The site on this target, a DUF1492 domain-containing protein from Mogibacterium diversum, posed a problem of mixed chemistry. Its helices and adjoining loops set glutamates and a lysine among tyrosines and aliphatic side chains, so a binder had to cover nonpolar surface while accommodating charge. All structures and outcomes here came from computation, and none from experiment.

Target: MNINKYLMQIRFLNRKIRRLRADIEILREHCDLCAIELDPNKVQKSRNFSNPIDYVIDKERELNDAIREVDNKRSEIIKMIELVENPKAYEILYMYYVQEYEMKTICEILDITYSWGYKLKKTGLDIIRQKTTQ

Starting nanobody: EVQLVESGGGLVQAGGSLRLSCAASGFTSSKWSSYWYRQAPGKEREWVAAIFFTGKTFYADSVKGRFTISRDNSKNTVYLQMNSLKPEDTAVYYCNVKDFPSRNRADTYWGQGTQVTVSS

In silico complex, binder last:
Amino acid sequence: MNINKYLMQIRFLNRKIRRLRADIEILREHCDLCAIELDPNKVQKSRNFSNPIDYVIDKERELNDAIREVDNKRSEIIKMIELVENPKAYEILYMYYVQEYEMKTICEILDITYSWGYKLKKTGLDIIRQKTTQ
Amino acid sequence: EVQLVESGGGLVQAGGSLRLSCAASGFTSSKWSSYWYRQAPGKEREWVAAIFFTGKTFYADSVKGRFTISRDNSKNTVYLQMNSLKPEDTAVYYCNVKDFPSRNRADTYWGQGTQVTVSS
Repeated sequence: MNINKYLMQIRFLNRKIRRLRADIEILREHCDLCAIELDPNKVQKSRNFSNPIDYVIDKERELNDAIREVDNKRSEIIKMIELVENPKAYEILYMYYVQEYEMKTICEILDITYSWGYKLKKTGLDIIRQKTTQ
Repeated sequence: EVQLVESGGGLVQAGGSLRLSCAASGFTSSKWSSYWYRQAPGKEREWVAAIFFTGKTFYADSVKGRFTISRDNSKNTVYLQMNSLKPEDTAVYYCNVKDFPSRNRADTYWGQGTQVTVSS
């Protein structure tokens, strides 16, 4: 299918993990404040209200699921990149998709032009597509 | 503070063998890739072989089947085993190392080179 989108999953999932960690920290702070202010004598609204602790637990489950997913996808994506027999293309794909370097940095490290770097990246993606398509 | 020291070059008859070493010191990362390049007089420097920090190896077509790159991480040393040497393999051989200490950074180091001369 779209090999670029498939390989981007490491970058996407790690960004999601960072957002979830930050959100959980904020929610835990507000949960503590909410528990202090809770008045048991007040009439509560009848609705699908979860207590704040249950909401934090649900978010932590989502975080753990994302961590497991990225670990699983990382192994698969590395195996796909290992199909690339072109050394510069291999290096670019690994640095970009697995190590999350930006293409500008990769080209500077490899001492190549941006144009050539993107051409090599395309070459690497084409090799993977060819070898994973029947 | 990072230093690369190549050794193992010399004079050898055609068909002979040499083993080059590139000892690296001063690294703080366990993830580094290494490359061998060579430059004959009057020619441009050309890539010969690579070993990436993943362990994957690559070779130039001119040396495939004759040269083997390997690494000893405990000694931070990269080796190039050169077999079935030909006079056209005569060159100064350079070790190049890339160290990846963080996601947005790689540091590149070059050795001073070691002469390999293959006589007919």

Numbering is sequential along each chain. Initially, the binder's CDR2 lay against target Tyr90 and Tyr94, its Tyr35 hydrogen-bonded to target Glu91, and its CDR3 reached target Met95, Tyr101 and Ile109. Each mutant was compared with its parent, the best design up to then.

## Mutant 1: K98R

With K98R, the binder's predicted hold on the target tightened greatly. Lys98, in CDR3, had only rested against target Ile109. Arginine lay against target Glu91 and Leu110 and formed a salt bridge with Glu91, probably helped by its reach and broad guanidinium group. Binder Phe100 also gained target Gln99, while binder Arg103 left target Glu100. This mutant became the parent.

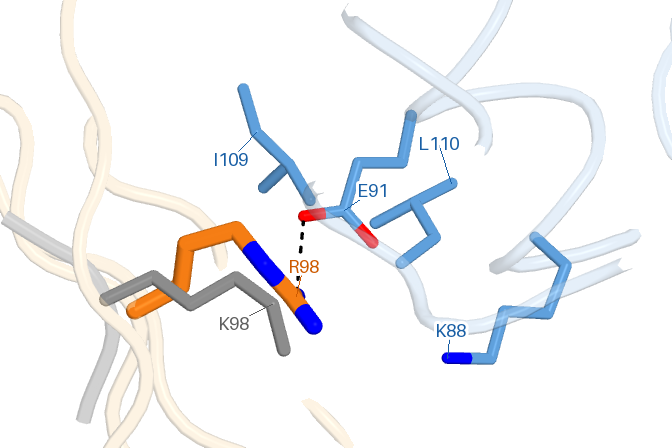
K98R near target Lys88, Glu91, Ile109 and Leu110, with the old side chain gray, the new one orange and target residues blue. In every panel, a dashed line is a polar contact in that particular model; some don't hold up in repeat predictions, and the text doesn't count them.

## Mutant 2: S33N+P101I+R105Y

For predicted binding, S33N+P101I+R105Y was beneficial. In CDR1, Asn33 hydrogen-bonded to target Glu91, where serine had made no lasting contact. In CDR3, position 101 stayed uninvolved and position 105 kept its backbone hydrogen bond to target Tyr101, although Arg103 lost one. The new donor to Glu91 was a plausible cause, but was never tested alone. All three mutations were carried forward.

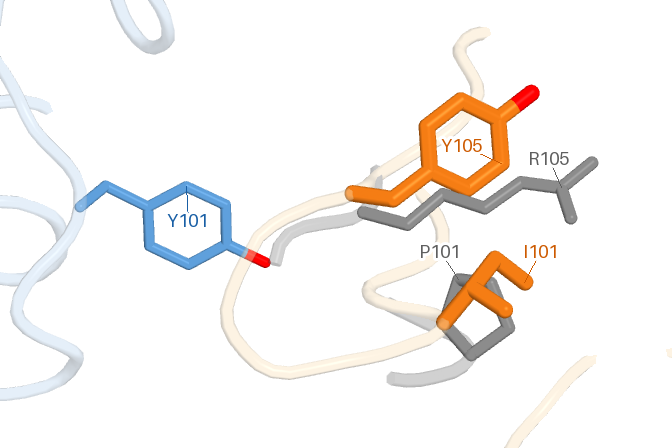
R105Y and P101I beside target Tyr101.

## Mutant 3: F58L

F58L brought essentially no change in computed affinity. Phe58, in CDR2, had covered target Glu85, Asn86, Pro87 and Tyr90; leucine reached only Glu85 and Pro87. Binder Lys56 gained a salt bridge to target Glu82, while binder Tyr35 and Phe52 stopped pressing against target Glu91. A smaller hydrophobe apparently sufficed, but the parent was retained.

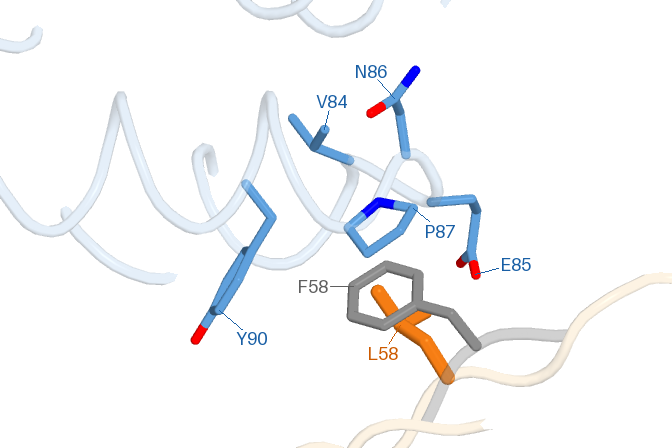
F58L beside target Val84 through Pro87 and Tyr90.

## Mutant 4: F52Y+S102G+T108N

F52Y+S102G+T108N seemed to hurt badly in the prediction. No reliable complex emerged, so only the old contacts could be read. Binder Phe52, in CDR2, had sat against target Pro87, Tyr90 and Glu91; in CDR3, Ser102's backbone had bonded to target Tyr101 and Thr108 had grazed target Ile109. An added hydroxyl may have fitted poorly at 52, though the effects could not be separated.

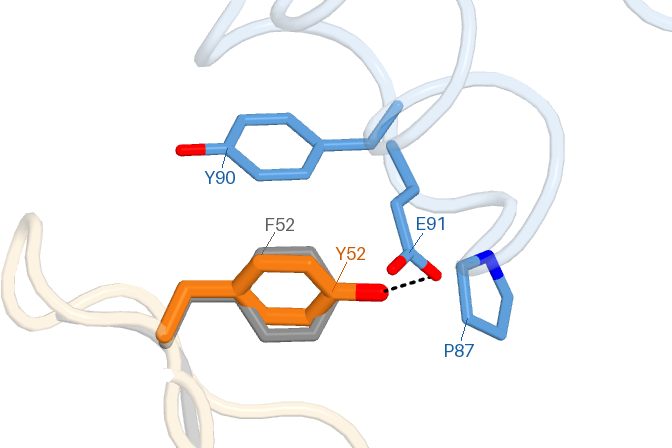
F52Y among target Pro87, Tyr90 and Glu91.

## Mutant 5: T57I+S102G+R103E

The modelled interface of T57I+S102G+R103E was likely better than the parent's. Binder Arg103 had been close to target Arg18, and glutamate removed that like-charge pairing without making a steady contact. Binder Gly102 kept the backbone bond to target Tyr101, and position 57 in CDR2 remained out of contact. Binder Asn104 now lay against Tyr101 and hydrogen-bonded to target Thr105 and the backbone of target Glu102. Less repulsion or a more flexible loop might have let CDR3 settle. This mutant became the parent.

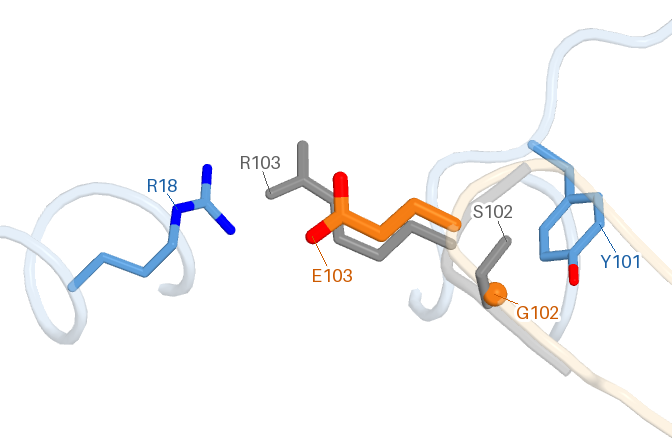
R103E and S102G with target Arg18 and Tyr101.

## Mutant 6: F52L+F58N+T108I

With F52L+F58N+T108I, the predicted grip loosened sharply. The binder could not be placed reliably. It had given up both rings flanking target Pro87 and Tyr90, along with Thr108, which in this parent hydrogen-bonded to the backbone of target Ile109. Any of these losses could have mattered.

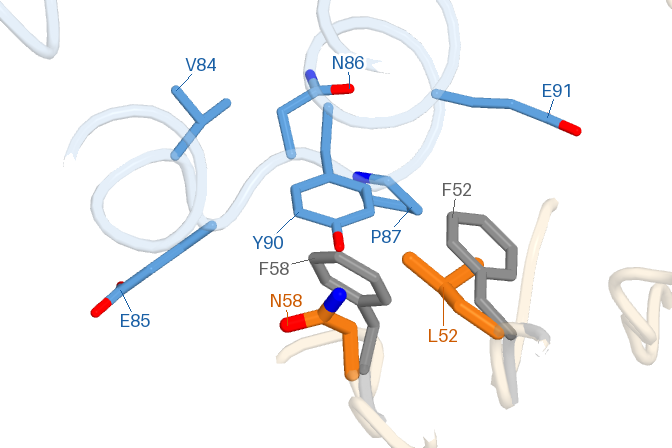
F58N and F52L laid onto the parent's pose, near target Pro87, Tyr90 and Glu91.

## Mutant 7: F58G

F58G was detrimental to predicted binding. Where the binder's ring had spanned target Glu85 to Pro87 and Tyr90, glycine only brushed Pro87. Binder Tyr35 also came off Pro87 and binder Thr108 lost its bond to target Ile109; a new bond from binder Lys56 to the backbone of target Val84 apparently did not compensate. Together with F58L, this suggested a need for nonpolar bulk at 58.

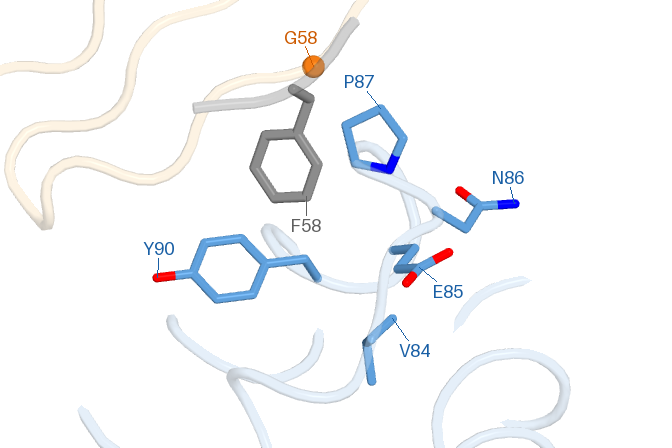
F58G beside target Val84 through Pro87 and Tyr90.

## Mutant 8: N33H+F58G+Y105R

N33H+F58G+Y105R showed a loss in computed affinity. Binder His33 touched target Glu91 without asparagine's hydrogen bond, Gly58 made no lasting contact, and Arg105 preserved the backbone bond to target Tyr101. Since F58G alone had caused a comparable setback, little could be concluded about the other two mutations.

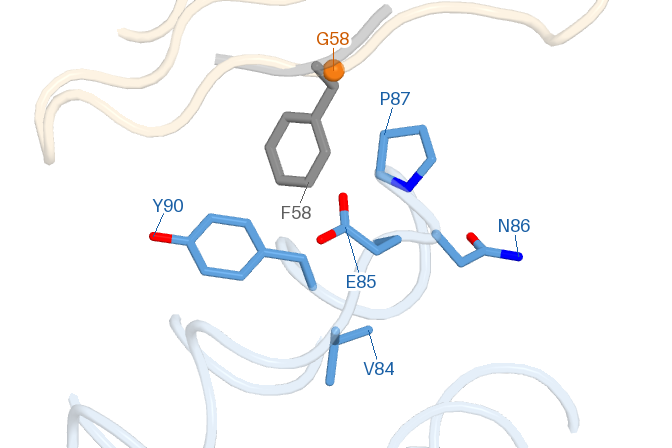
F58G with target Glu85, Asn86, Pro87 and Tyr90.

## Mutant 9: F52Y+Y105S+T108Y

In the model, F52Y+Y105S+T108Y appeared to do serious harm. It yielded no trustworthy binding geometry. Binder Tyr105 had bonded to target Tyr101 through its backbone, which serine could in principle also do. Suspicion therefore fell more on the hydroxyl added at 52, near target Pro87, or the large ring replacing Thr108 beside target Ile109.

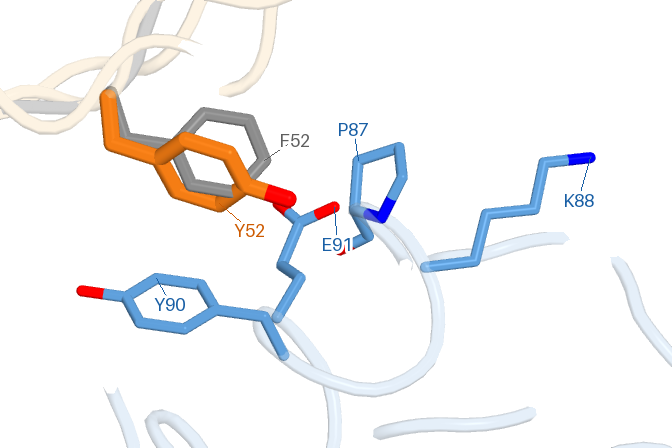
F52Y laid onto the parent's pose, near target Pro87, Lys88, Tyr90 and Glu91.

## Mutant 10: T54F

The predicted interface of T54F was likely far worse than the parent's. Thr54, in CDR2, had hydrogen-bonded to target Tyr90 and rested against target Tyr94. Phenylalanine touched both but could not make that bond. Binder Asn33 also lost its bond to target Glu91, and binder Tyr35 and Phe52 left target Pro87. Despite a new salt bridge from binder Lys56 to target Glu82, the bulky ring seemed to unseat its neighbors.

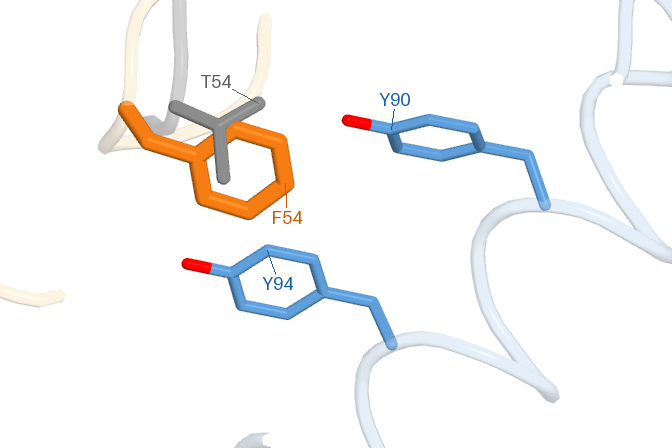
T54F next to target Tyr90 and Tyr94.

## Mutant 11: F58K+N104K+Y105V

With F58K+N104K+Y105V, the computed hold weakened severely. No dependable complex was found. The binder's lysines replaced both the ring over target Pro87 and the amide at 104, in the stretch bonding to target Tyr101, Glu102 and Thr105. Nearby target glutamates evidently did not rescue the combination.

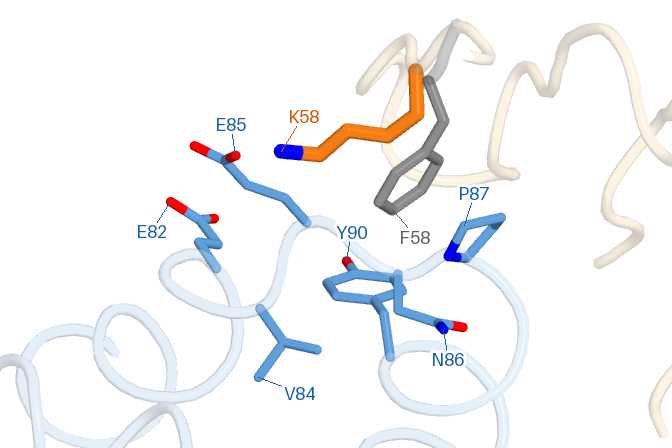
F58K laid onto the parent's pose, near target Glu82, Glu85, Pro87 and Tyr90.

## Mutant 12: Y35T+F53W+F58D

Y35T+F53W+F58D was highly detrimental to modelled binding. The binder's placement became uncertain. Threonine was probably too short to replace Tyr35 against target Pro87 and Glu91. Tryptophan enlarged the CDR2 ring that had met target Tyr94 and Gln99, and aspartate risked repelling target Glu85. No single cause could be assigned.

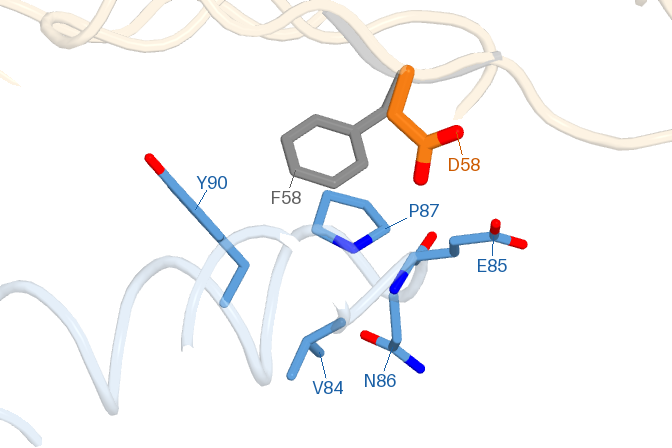
F58D laid onto the parent's pose, near target Glu85, Asn86, Pro87 and Tyr90.

## Mutant 13: F52M+F58H+F100M

F52M+F58H+F100M gave a large loss in predicted affinity. The model settled on no convincing arrangement. Three binder phenylalanines had gone: the pair around target Pro87 and Tyr90, and Phe100, which had covered target Met95, Gln99 and Tyr101. Flexible methionines and a more polar histidine may have been poor substitutes for those flat, nonpolar faces.

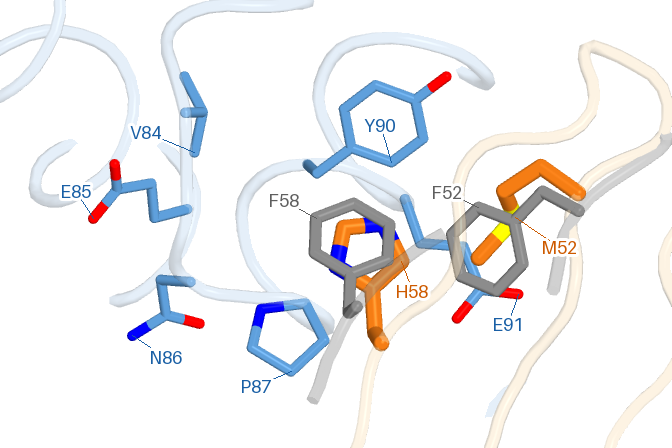
F58H and F52M near target Glu85, Pro87, Tyr90 and Glu91.

## Mutant 14: R98E

R98E seemed to hurt predicted binding. The binder lost arginine's salt bridge to target Glu91 and its contacts with target Ile109 and Leu110. Glutamate paired with target Lys88 instead, but sat near the like-charged Glu91, and binder Phe100 lost target Gln99. The substitute salt bridge apparently could not repay those costs.

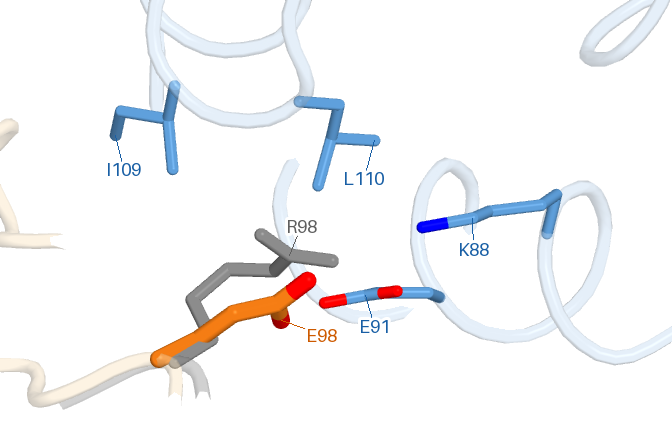
R98E among target Lys88, Glu91, Ile109 and Leu110.

## Mutant 15: F58T+R98I+F100L

The computed interface of F58T+R98I+F100L was likely much poorer than the parent's. Binder Thr58 kept only target Pro87. Binder Ile98 kept only target Ile109, forfeiting the salt bridge, and binder Leu100 retained target Met95 and Tyr101 but not Gln99. Binder Tyr35 and Phe52 also slipped off Pro87. The smaller side chains probably thinned the interface collectively.

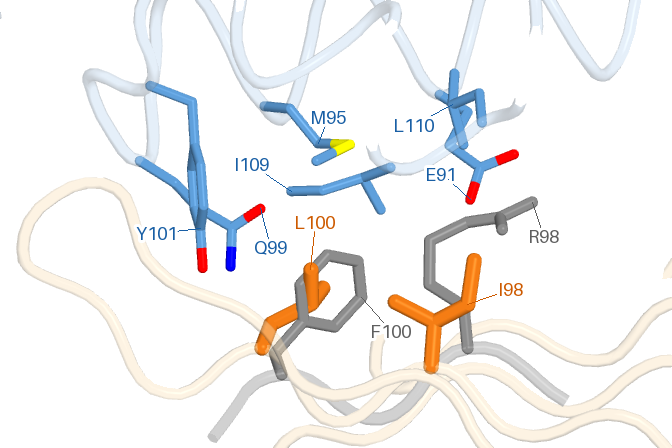
F100L and R98I with target Glu91, Met95, Gln99, Tyr101, Ile109 and Leu110.

## Mutant 16: F58L

With F58L, now made in the later parent, the predicted hold was about unchanged. Leucine again kept target Glu85 and Pro87 while losing Asn86 and Tyr90, and binder Lys56 again paired with target Glu82. Binder Tyr35 left Pro87, and binder Asn104 lost its bond to target Thr105. The exchange appeared even, and phenylalanine stayed.

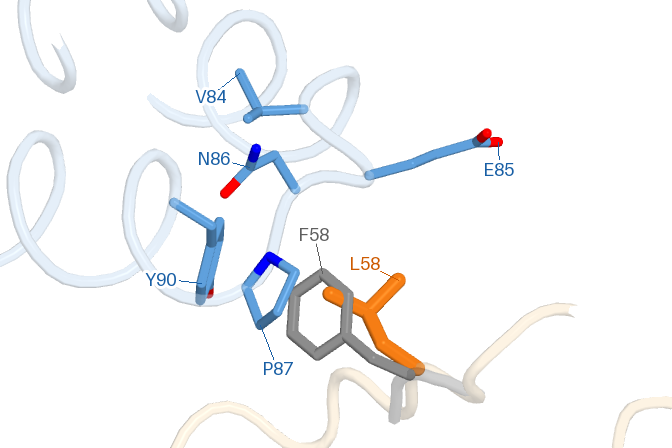
F58L alongside target Glu85, Asn86, Pro87 and Tyr90.

## Mutant 17: F52Y+F58I+F100M

F52Y+F58I+F100M was strongly detrimental to expected binding. No credible complex formed after these changes to the binder rings covering target Pro87, Tyr90 and Met95. Every mutant replacing Phe52, whether with tyrosine, leucine or methionine, had ended this way. That implicated the position, although each carried other mutations too.

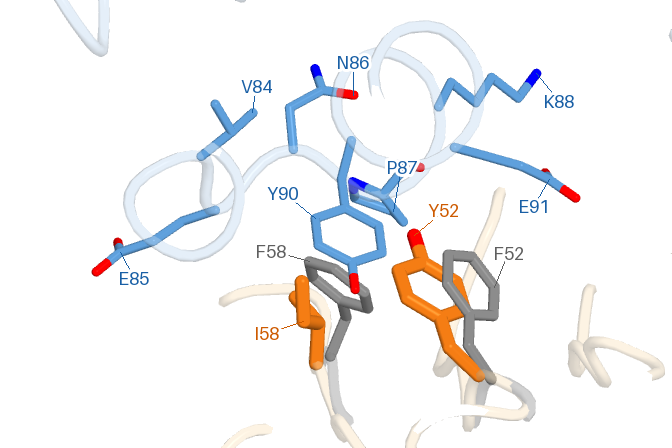
F58I and F52Y laid onto the parent's pose, near target Glu85, Pro87, Tyr90 and Glu91.

## Mutant 18: D107E

D107E produced no real change in predicted affinity. Neither acid at this CDR3 position held a contact with the target, which probably explained the indifference. Binder Ala106 took over from Asn104 in lying against target Tyr101. The parent was kept.

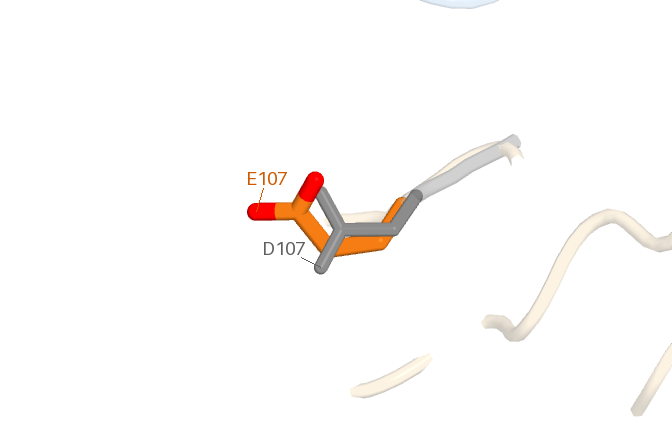
D107E, with no target residue close enough to be drawn.

## The final design and what the target favored

The best design was mutant 5, carrying S33N+T57I+K98R+P101I+S102G+R103E+R105Y. It was predicted to bind far better than the starting nanobody, with a confidently modelled interface.

Final nanobody: EVQLVESGGGLVQAGGSLRLSCAASGFTSSKWNSYWYRQAPGKEREWVAAIFFTGKIFYADSVKGRFTISRDNSKNTVYLQMNSLKPEDTAVYYCNVRDFIGENYADTYWGQGTQVTVSS

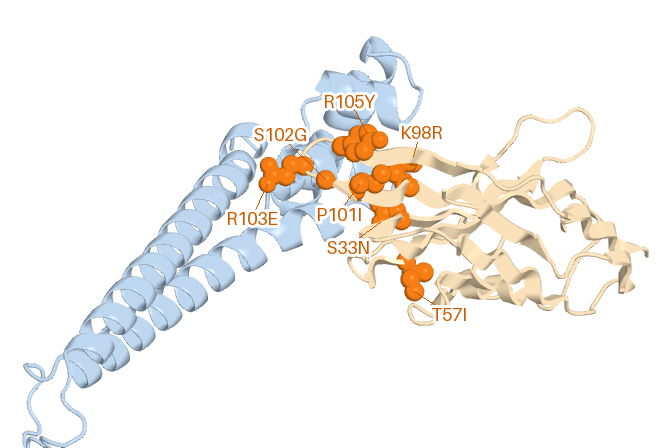
The whole final complex, with the target pale blue, the binder pale orange and side chains differing from the start as orange spheres.

The predictions favored surrounding target Glu91 with complementary binder groups: arginine at 98, the best-supported gain, and hydrogen-bond donors at Asn33 and Tyr35. Around target Pro87 and Tyr90, they favored phenylalanine or leucine at binder position 58, a small hydroxyl-bearing threonine at 54 and, on less direct evidence, phenylalanine at 52.

Binder Phe53 and Phe100 covered target Tyr94, Met95 and Gln99, though neither was tested alone. Target Tyr101 was engaged by the CDR3 backbone at 102 and 105, where more than one side chain served, while binder Asn104 and Thr108 supplied further hydrogen bonds.

The predictions argued against an acid at binder position 98, a bulky ring at 54, glycine at 58 and replacing several interface aromatics at once. More tentatively, they discouraged changing Phe52 or placing a positive charge at 103, near target Arg18.